Interviewer: The binder covers a largely helical surface, mixing acidic and aromatic side chains, on the DUF7344 domain-containing protein of Halalkalicoccus paucihalophilus.

The target: MTERNPVSPITLSLETIFELLSERRRRYTLYALYETENDGIYLDEPASHVAQLEAPDDQSSTEPVEPYLQEQCLPTLADANVINYDPRTNAVHYWQNPSLEEWVEHAAFKENKLDW

The starting nanobody: QVQLVESGGGLVQPGGSLRLSCAASGFTISSHSMSWVRQAPGEGFEWVSSIGRTGRTYDGDSAKGRFTTSRDDAKNTLYLQMSNLQPEDTGVYYCATGGPFTPIRNARSWGQGTQVTVSS

A model of the two together, with the target as the first chain:
């Protein structure tokens, strides 16, 4: 089935999906990327969203958000082909992947990360 | 110019049904997660339900088993089918951009709301 090919979904294994979802900050990064409305963004946007998601926590010993995303979350997501990330400019492009997004939506719902 | 306009509210008796509509313009609703939120008199906002970009719905506790969220992509319209309505469902119902993981304060657009009153 190769009829449509300007954008083809990357099929992620279940193991890869669960690995991507196994760490809290990586999940929060995915929630931020899921909600992005722009075709391209910079690190500061998902970092700000992650910081908001963490603000209710008592994590006084947590590492700063931007360096952590830059060094850990974004490279891991890029290696899985979920994003393109340019560490020189901190430009991020998120690739919508329906199978990954089903799991991201469910994880967000289960974590009760609504602040309504 | 992004705009959301709710309609379909009204006065119903307990056990009754209503279908709310939210017409969107200035953006494509299927490209975003969307939510229904309500506010009863003298209370804060309560999340009712959401529909994700994938088309899956996520229901808050108050909506489970009674309300169905859907969208019609051709009409760029979000719906809330409500059944078995009770007096505690009375309030103003809003549609907003954002899913179950987007804070209300971060919602980019809200409608004006539509009043639902459940009273005998």
């Amino acid at each position: 089935m190769t009829e449509r090919n300007p954008v083809s979904p990357i099929t992620l294994s279940l193991e890869t999906i669960f690995e991507l979802l196994s760490e809290r900050r990586r999940r929060y990064t995915l929630y931020a990327l899921y909600e992005t409305e722009n075709d391209g963004i910079y690190l500061d946007e998902p970092a700000s969203h992650v910081a908001q998601l963490e603000a209710p926590d008592d994590q006084s010993s947590t590492e700063p958000v931007e360096p952590y995303l830059q060094e850990q979350c974004l490279p891991t997501l890029a290696d899985a082909n979920v994003i393109n990330y340019d560490p020189r400019t901190n430009a991020v492009h998120y690739w919508q992947n329906p199978s990954l997004e089903e799991w991201v939506e469910h994880a967000a719902f289960k974590e009760n990360k609504l602040d309504w | 110019q992004v705009q959301l306009v709710e309609s379909g509210g009204g006065l119903v008796q307990p056990g009754g049904s209503l279908r709310l509509s939210c017409a969107a313009s200035g953006f494509t609703i299927s490209s975003h997660s969307m939510s229904w939120v309500r506010q009863a008199p003298g209370e804060g906002f309560e999340w009712v339900s959401s529909i994700g970009r994938t088309g899956r719905t996520y229901d808050g506790d108050s909506a489970k088993g009674r309300f169905t969220t859907s969208r019609d992509d051709a009409k760029n319209t979000l719906y809330l089918q409500m059944s078995n309505l009770q007096p505690e469902d009375t309030g103003v119902y809003y549609c907003a951009t954002g899913g179950p993981f987007t804070p209300i304060r971060n919602a980019r657009s809200w409608g004006q709301g539509t009043q639902v009153t459940v009273s005998s």

How do they meet?

Designer: The binder's CDR loops surround target Tyr34, Glu35 and Glu105, while its framework covers target Phe109, Leu114 and Trp116. Numbering is sequential along each chain, not an antibody scheme. All structures and outcomes here are computed, with no experimental confirmation.

Interviewer: Call the best binder so far the parent sequence. Does it attach better with tyrosine 58 to lysine and glycine 99 to histidine?

Designer: No, far less well, by prediction. Binder Tyr58 hydrogen-bonds to target Glu105 and rests against Phe109, while the binder's Gly99 backbone bonds to target Glu35. This candidate has no reliable pose, and either mutation could be responsible.

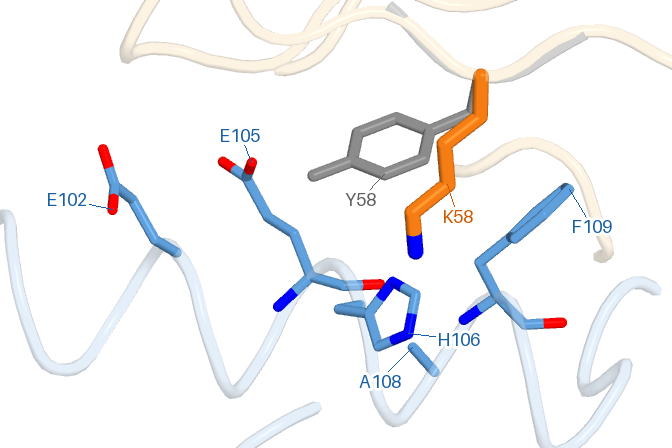
Tyrosine 58 to lysine on the earlier pose, with the old side chain gray, the new orange, and target residues including Glu105 and Phe109 blue. In every panel, a dashed line is a polar contact in that particular model; some don't hold up in repeat predictions, and the text doesn't count them.

Interviewer: Is binding better or worse with serine 33 to aspartate and aspartate 59 to asparagine?

Designer: Predicted binding is far worse, with no dependable pose. Binder Ser33 hydrogen-bonds to target Glu35, which might repel an aspartate. Binder Asp59 only grazes target Phe109, but its mutation may also contribute.

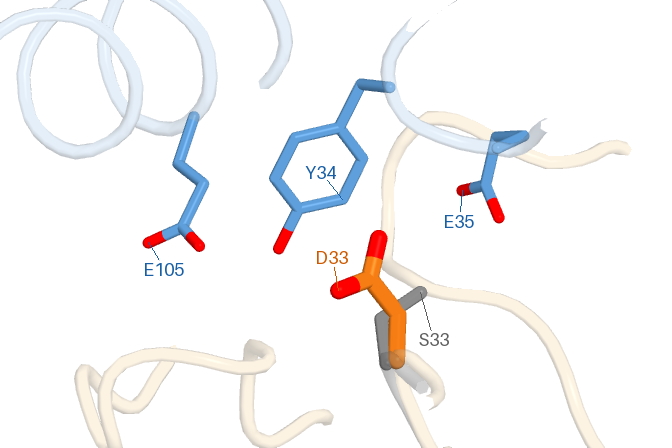
Serine 33 to aspartate on the earlier pose, with target Tyr34 and Glu35.

Interviewer: Would threonine 102 to leucine tighten or loosen the grip?

Designer: Tighten it, the prediction says. Threonine's hydrogen bond to target Glu35 gives way to leucine packing against His49. The nonpolar contact seems to outweigh that bond and lost polar links to target Gln52 and Glu37. This becomes the parent sequence.

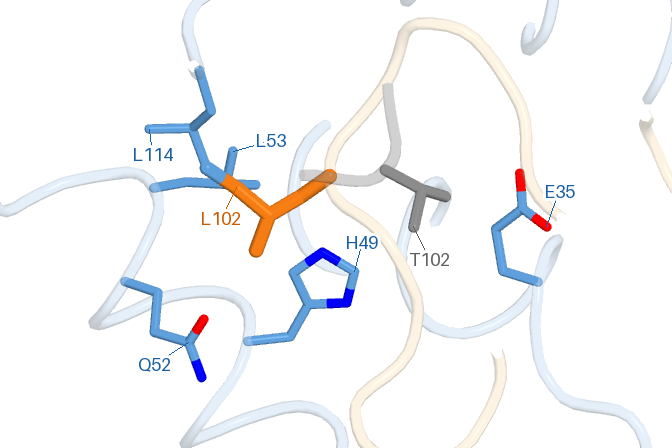
Threonine 102 to leucine, with target Glu35 and His49.

Interviewer: Up, down or flat after asparagine 106 to phenylalanine?

Designer: Flat, as modelled. Asparagine has no steady partner here, and the ring reaches target His49 and Gln52. The contacts don't explain why that brings no gain, and the mutation is dropped.

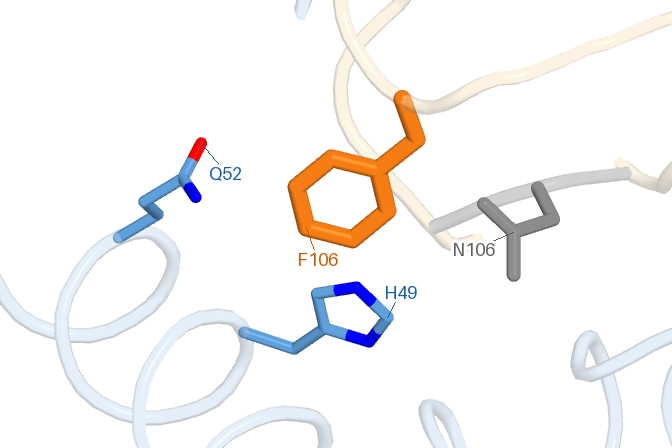
Asparagine 106 to phenylalanine, overlaid on the new pose, with target His49 and Gln52.

Interviewer: Does tyrosine 58 to methionine improve attachment?

Designer: No, predicted attachment is far weaker, and no trustworthy pose emerges. This isolates binder Tyr58: methionine probably cannot replace both the hydroxyl that bonds to target Glu105 and the flat ring against Phe109.

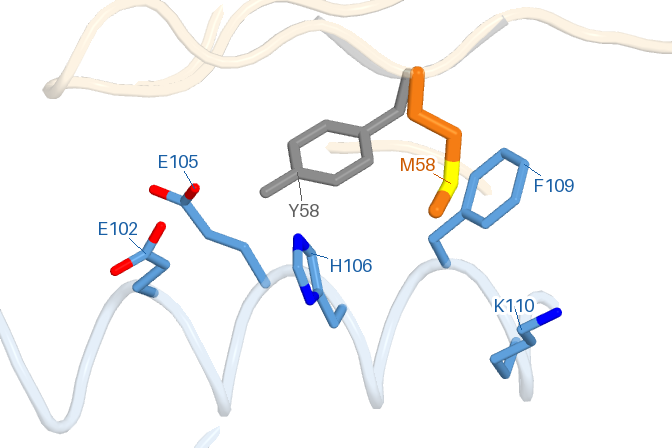
Tyrosine 58 to methionine on the earlier pose, with target Glu105 and Phe109.

Interviewer: Better or worse with proline 100 to glycine and arginine 105 to glutamate?

Designer: Far worse in the prediction, with an uncertain pose. Binder Pro100 only brushes target Asn112 and Trp116, and binder Arg105 has no steady partner, so contacts explain little. A floppier loop or added negative charge near an acidic surface could matter.

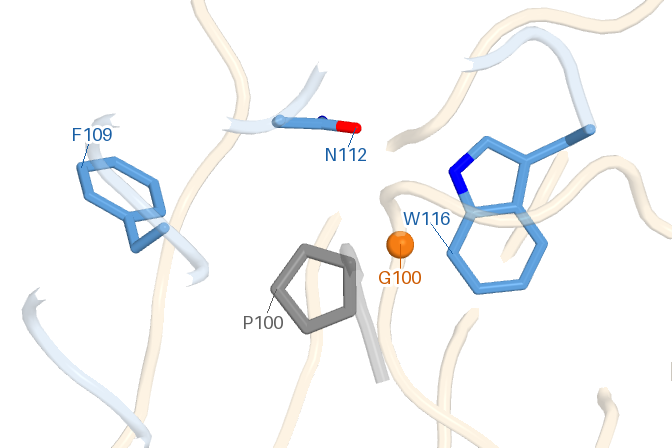
Proline 100 to glycine on the earlier pose, with target Asn112 and Trp116.

Interviewer: Would serine 33 to tyrosine with arginine 53 to threonine tighten or loosen the hold?

Designer: The expected hold loosens greatly, leaving no reliable pose. Binder Arg53 lies against target Tyr34 and Gln96 and forms a salt bridge with Glu101, which threonine cannot do. Tyrosine may also crowd serine's place beside target Glu35.

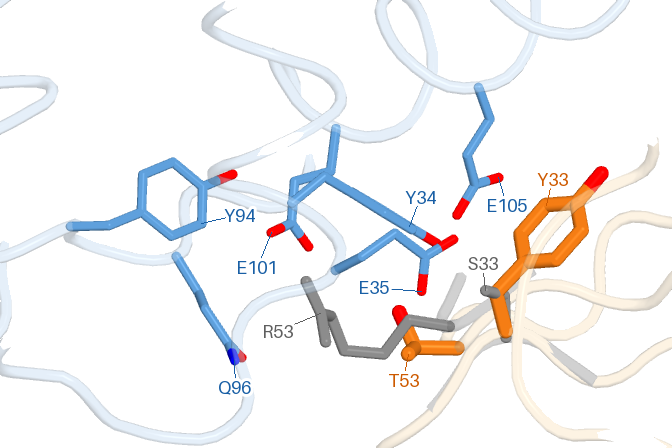
Arginine 53 to threonine and serine 33 to tyrosine on the earlier pose, with target Tyr34, Glu35 and Glu101.

Interviewer: Up, down or flat for histidine 32 to arginine?

Designer: Computed binding is flat. A hydrogen bond to target Glu37 becomes a salt bridge, apparently an even trade. The parent sequence stays.

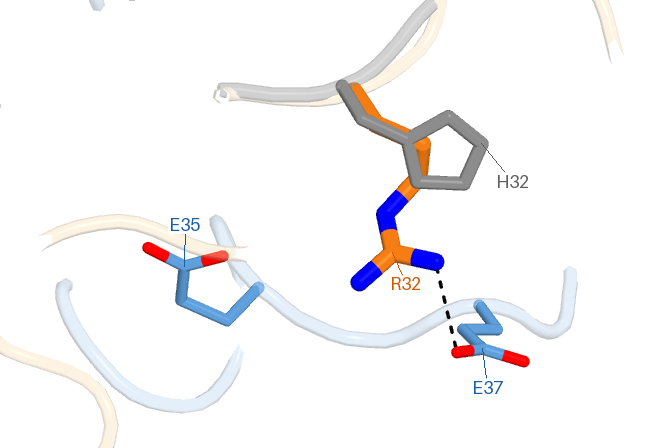
Histidine 32 to arginine, with target Glu35 and Glu37.

Interviewer: Does a candidate with arginine 56 to serine and glycine 99 to isoleucine attach better?

Designer: Yes, it is predicted to. Serine hydrogen-bonds to target Glu102, which arginine only skims. Isoleucine loses glycine's backbone bond to target Glu35 and finds no steady partner. The pose shifts, adding contacts with target Met1 and Arg4. Neither mutation can take sole credit, and both enter the parent sequence.

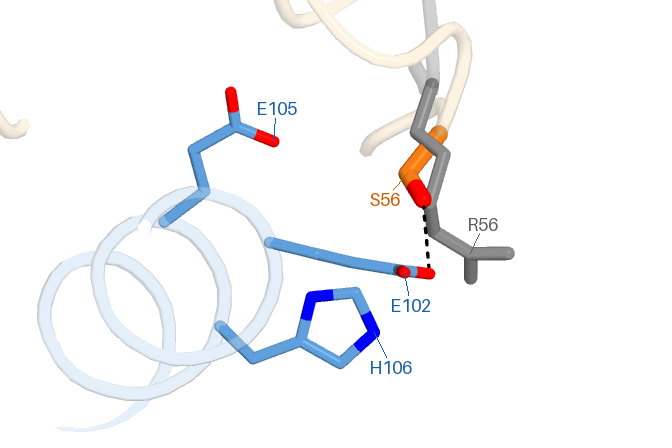
Arginine 56 to serine, with target Glu102, Glu105 and His106.

Interviewer: Suppose I order asparagine 106 to phenylalanine with alanine 107 to leucine. Better or worse?

Designer: Better; predicted binding improves. In a shifted pose, binder position 106 trades a hydrogen bond to target Glu37 for packing against Ala32, Glu35 and His49. Leucine reaches target Trp116, where alanine has no lasting contact. Burying more nonpolar surface plausibly helps, and both mutations carry forward.

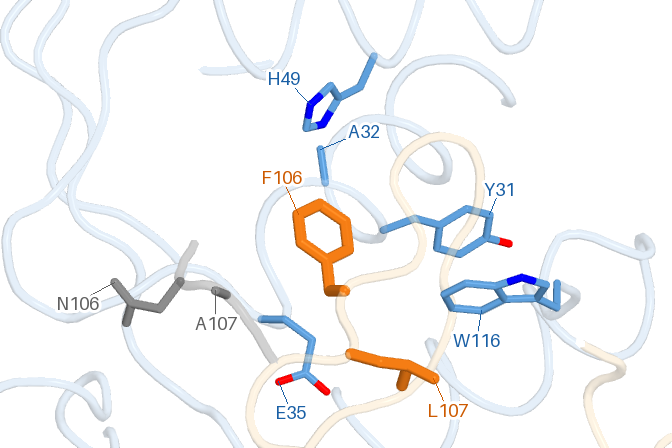
Asparagine 106 to phenylalanine and alanine 107 to leucine, overlaid on the new pose, with target Ala32, His49 and Trp116.

Interviewer: Tighter or looser with arginine 105 to tyrosine and phenylalanine 106 to histidine?

Designer: Looser, as computed. Binder position 105 moves from target Trp116 to Glu35. Histidine leaves phenylalanine's patch and hydrogen-bonds to target Asp115, perhaps a poor exchange for the lost packing.

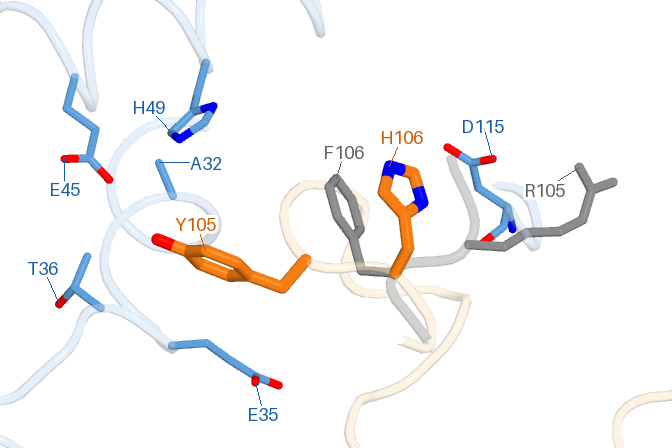
Phenylalanine 106 to histidine and arginine 105 to tyrosine, overlaid on the new pose, with target Glu35, His49 and Asp115.

Interviewer: Up, down or flat after glycine 26 to glutamine and serine 33 to glutamate?

Designer: Sharply down, by prediction. Glutamine adds only a faint touch on target Met1. Glutamate loses serine's bond to target Glu35 and pairs with Arg4 as the pose shifts. A new salt bridge need not repay a rearranged interface.

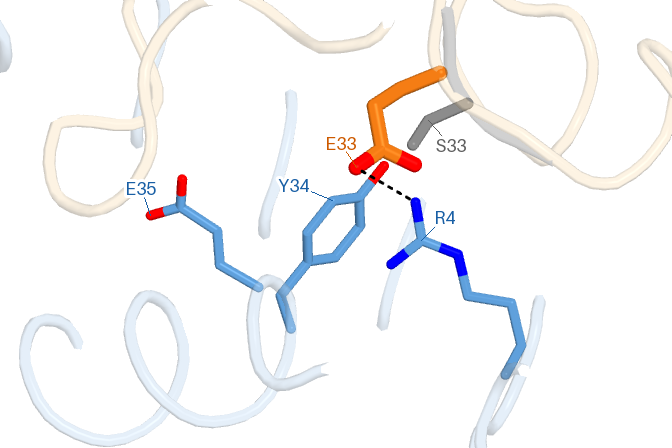
Serine 33 to glutamate, with target Arg4, Tyr34 and Glu35.

Interviewer: Is attachment better with isoleucine 99 to glycine and proline 103 to valine?

Designer: No, modelled attachment is far poorer. In the current parent sequence, binder Ile99 nestles against target Tyr34, Glu105 and Leu114, whereas glycine merely brushes Glu35. Valine keeps proline's contact with target Leu53 but loses His49 and Gln52. Both mutations remove packing and may relax the loop.

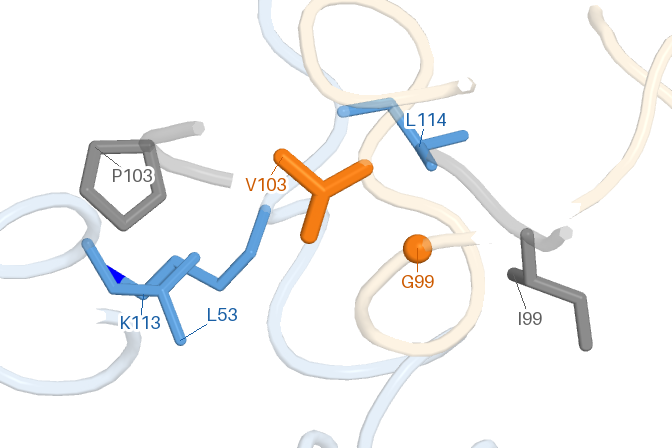
Proline 103 to valine and isoleucine 99 to glycine, overlaid on the new pose, with target Leu53 and Leu114.

Interviewer: How does a candidate reverting leucine 107 to alanine compare with the parent sequence?

Designer: It fares worse; predicted binding drops steeply. Alanine no longer reaches target Trp116, and the pose shifts. This single reversal suggests that leucine's nonpolar reach helps anchor the loop.

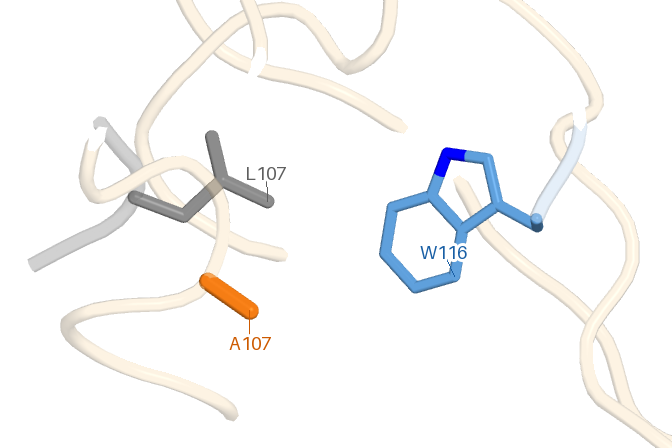
Leucine 107 to alanine, with target Trp116.

Interviewer: Would glycine 98 to glutamate tighten or loosen the grip?

Designer: Loosen it greatly, in the prediction. Glycine just skims target Glu35, while glutamate puts negative charge near Glu37. Repulsion may drive the accompanying shift, in which binder Ser33 loses its bond to target Glu35.

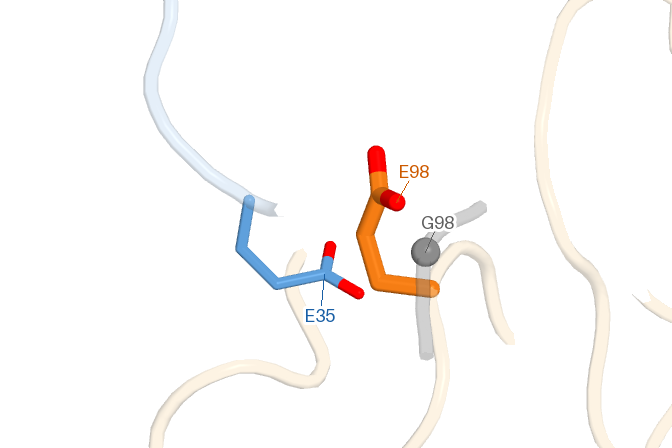
Glycine 98 to glutamate, with target Glu35.

Interviewer: Up, down or flat for serine 56 to phenylalanine?

Designer: Expected binding is far down. The ring leans on target His106 but gives up serine's hydrogen bond to Glu102. A polar group seems to suit this acidic spot better.

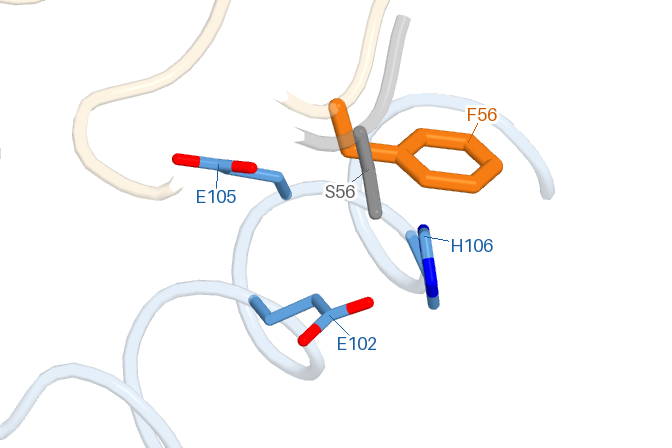
Serine 56 to phenylalanine, with target Glu102 and His106.

Interviewer: Does reverting phenylalanine 106 to asparagine improve attachment?

Designer: No, it is predicted to attach less well. Packing against target Ala32, Glu35 and His49 dwindles to glancing contact with Glu35 and Trp116. Since phenylalanine is neutral in the earlier candidate, its value apparently depends on the surrounding sequence and pose.

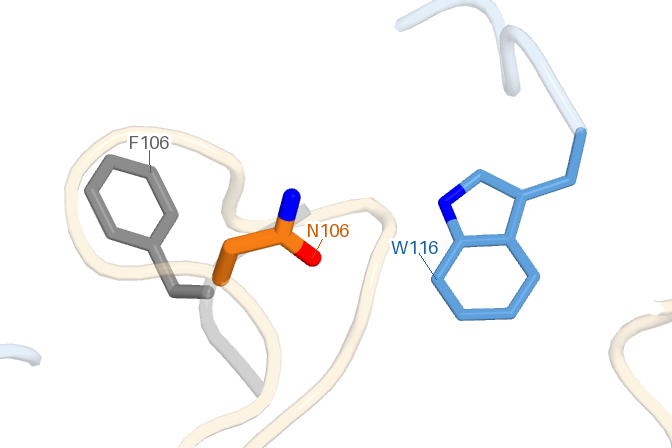
Phenylalanine 106 to asparagine, overlaid on the new pose, with target Trp116.

Interviewer: Better or worse with tyrosine 58 to isoleucine and glycine 98 to alanine?

Designer: Far worse, as computed. Isoleucine still touches target Phe109 but loses the Glu105 hydrogen bond and packing against His106 and Leu114. Alanine, like glycine, hardly meets target Glu35. Losing tyrosine is the likelier cause, though this pair cannot establish that.

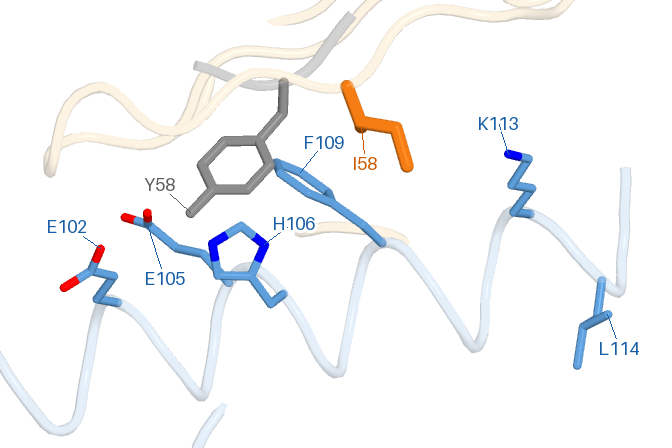
Tyrosine 58 to isoleucine, with target Glu105, His106, Phe109 and Leu114.

Interviewer: Which candidate is best overall?

Designer: The one combining arginine 56 to serine, glycine 99 to isoleucine, threonine 102 to leucine, asparagine 106 to phenylalanine and alanine 107 to leucine. Its predicted binding is far better than the starting nanobody's, and its interface is confidently modelled.

Its sequence: QVQLVESGGGLVQPGGSLRLSCAASGFTISSHSMSWVRQAPGEGFEWVSSIGRTGSTYDGDSAKGRFTTSRDDAKNTLYLQMSNLQPEDTGVYYCATGIPFLPIRFLRSWGQGTQVTVSS

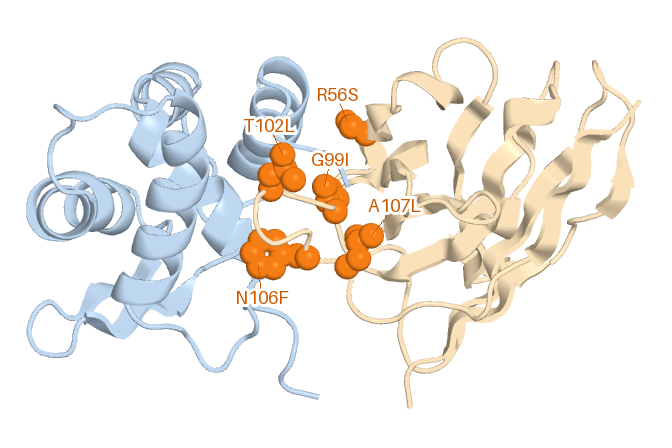
The whole final complex, target pale blue and binder pale orange, with side chains that differ from the start as orange spheres.

Interviewer: What does this target want from a binder?

Designer: The predictions favor nonpolar packing from CDR3 alongside polar contacts from CDR2. Single mutations give the clearest support to binder Tyr58, whose hydroxyl and ring meet target Glu105 and Phe109; small, polar binder Ser56 beside target Glu102; binder Leu107 against target Trp116; and, in this setting, aromatic binder Phe106 by target Ala32 and His49. Leucine is also favored over threonine at binder position 102, though it finally sits by target Lys113 and Asp115.

Paired mutations suggest, less firmly, keeping the binder's small Ser33, positive Arg53, and nonpolar Ile99, Pro100 and Pro103. The predictions disfavor adding acidic side chains near target Glu35 and Glu37, putting a large nonpolar ring at binder position 56, and trimming the nonpolar side chains that seat CDR3.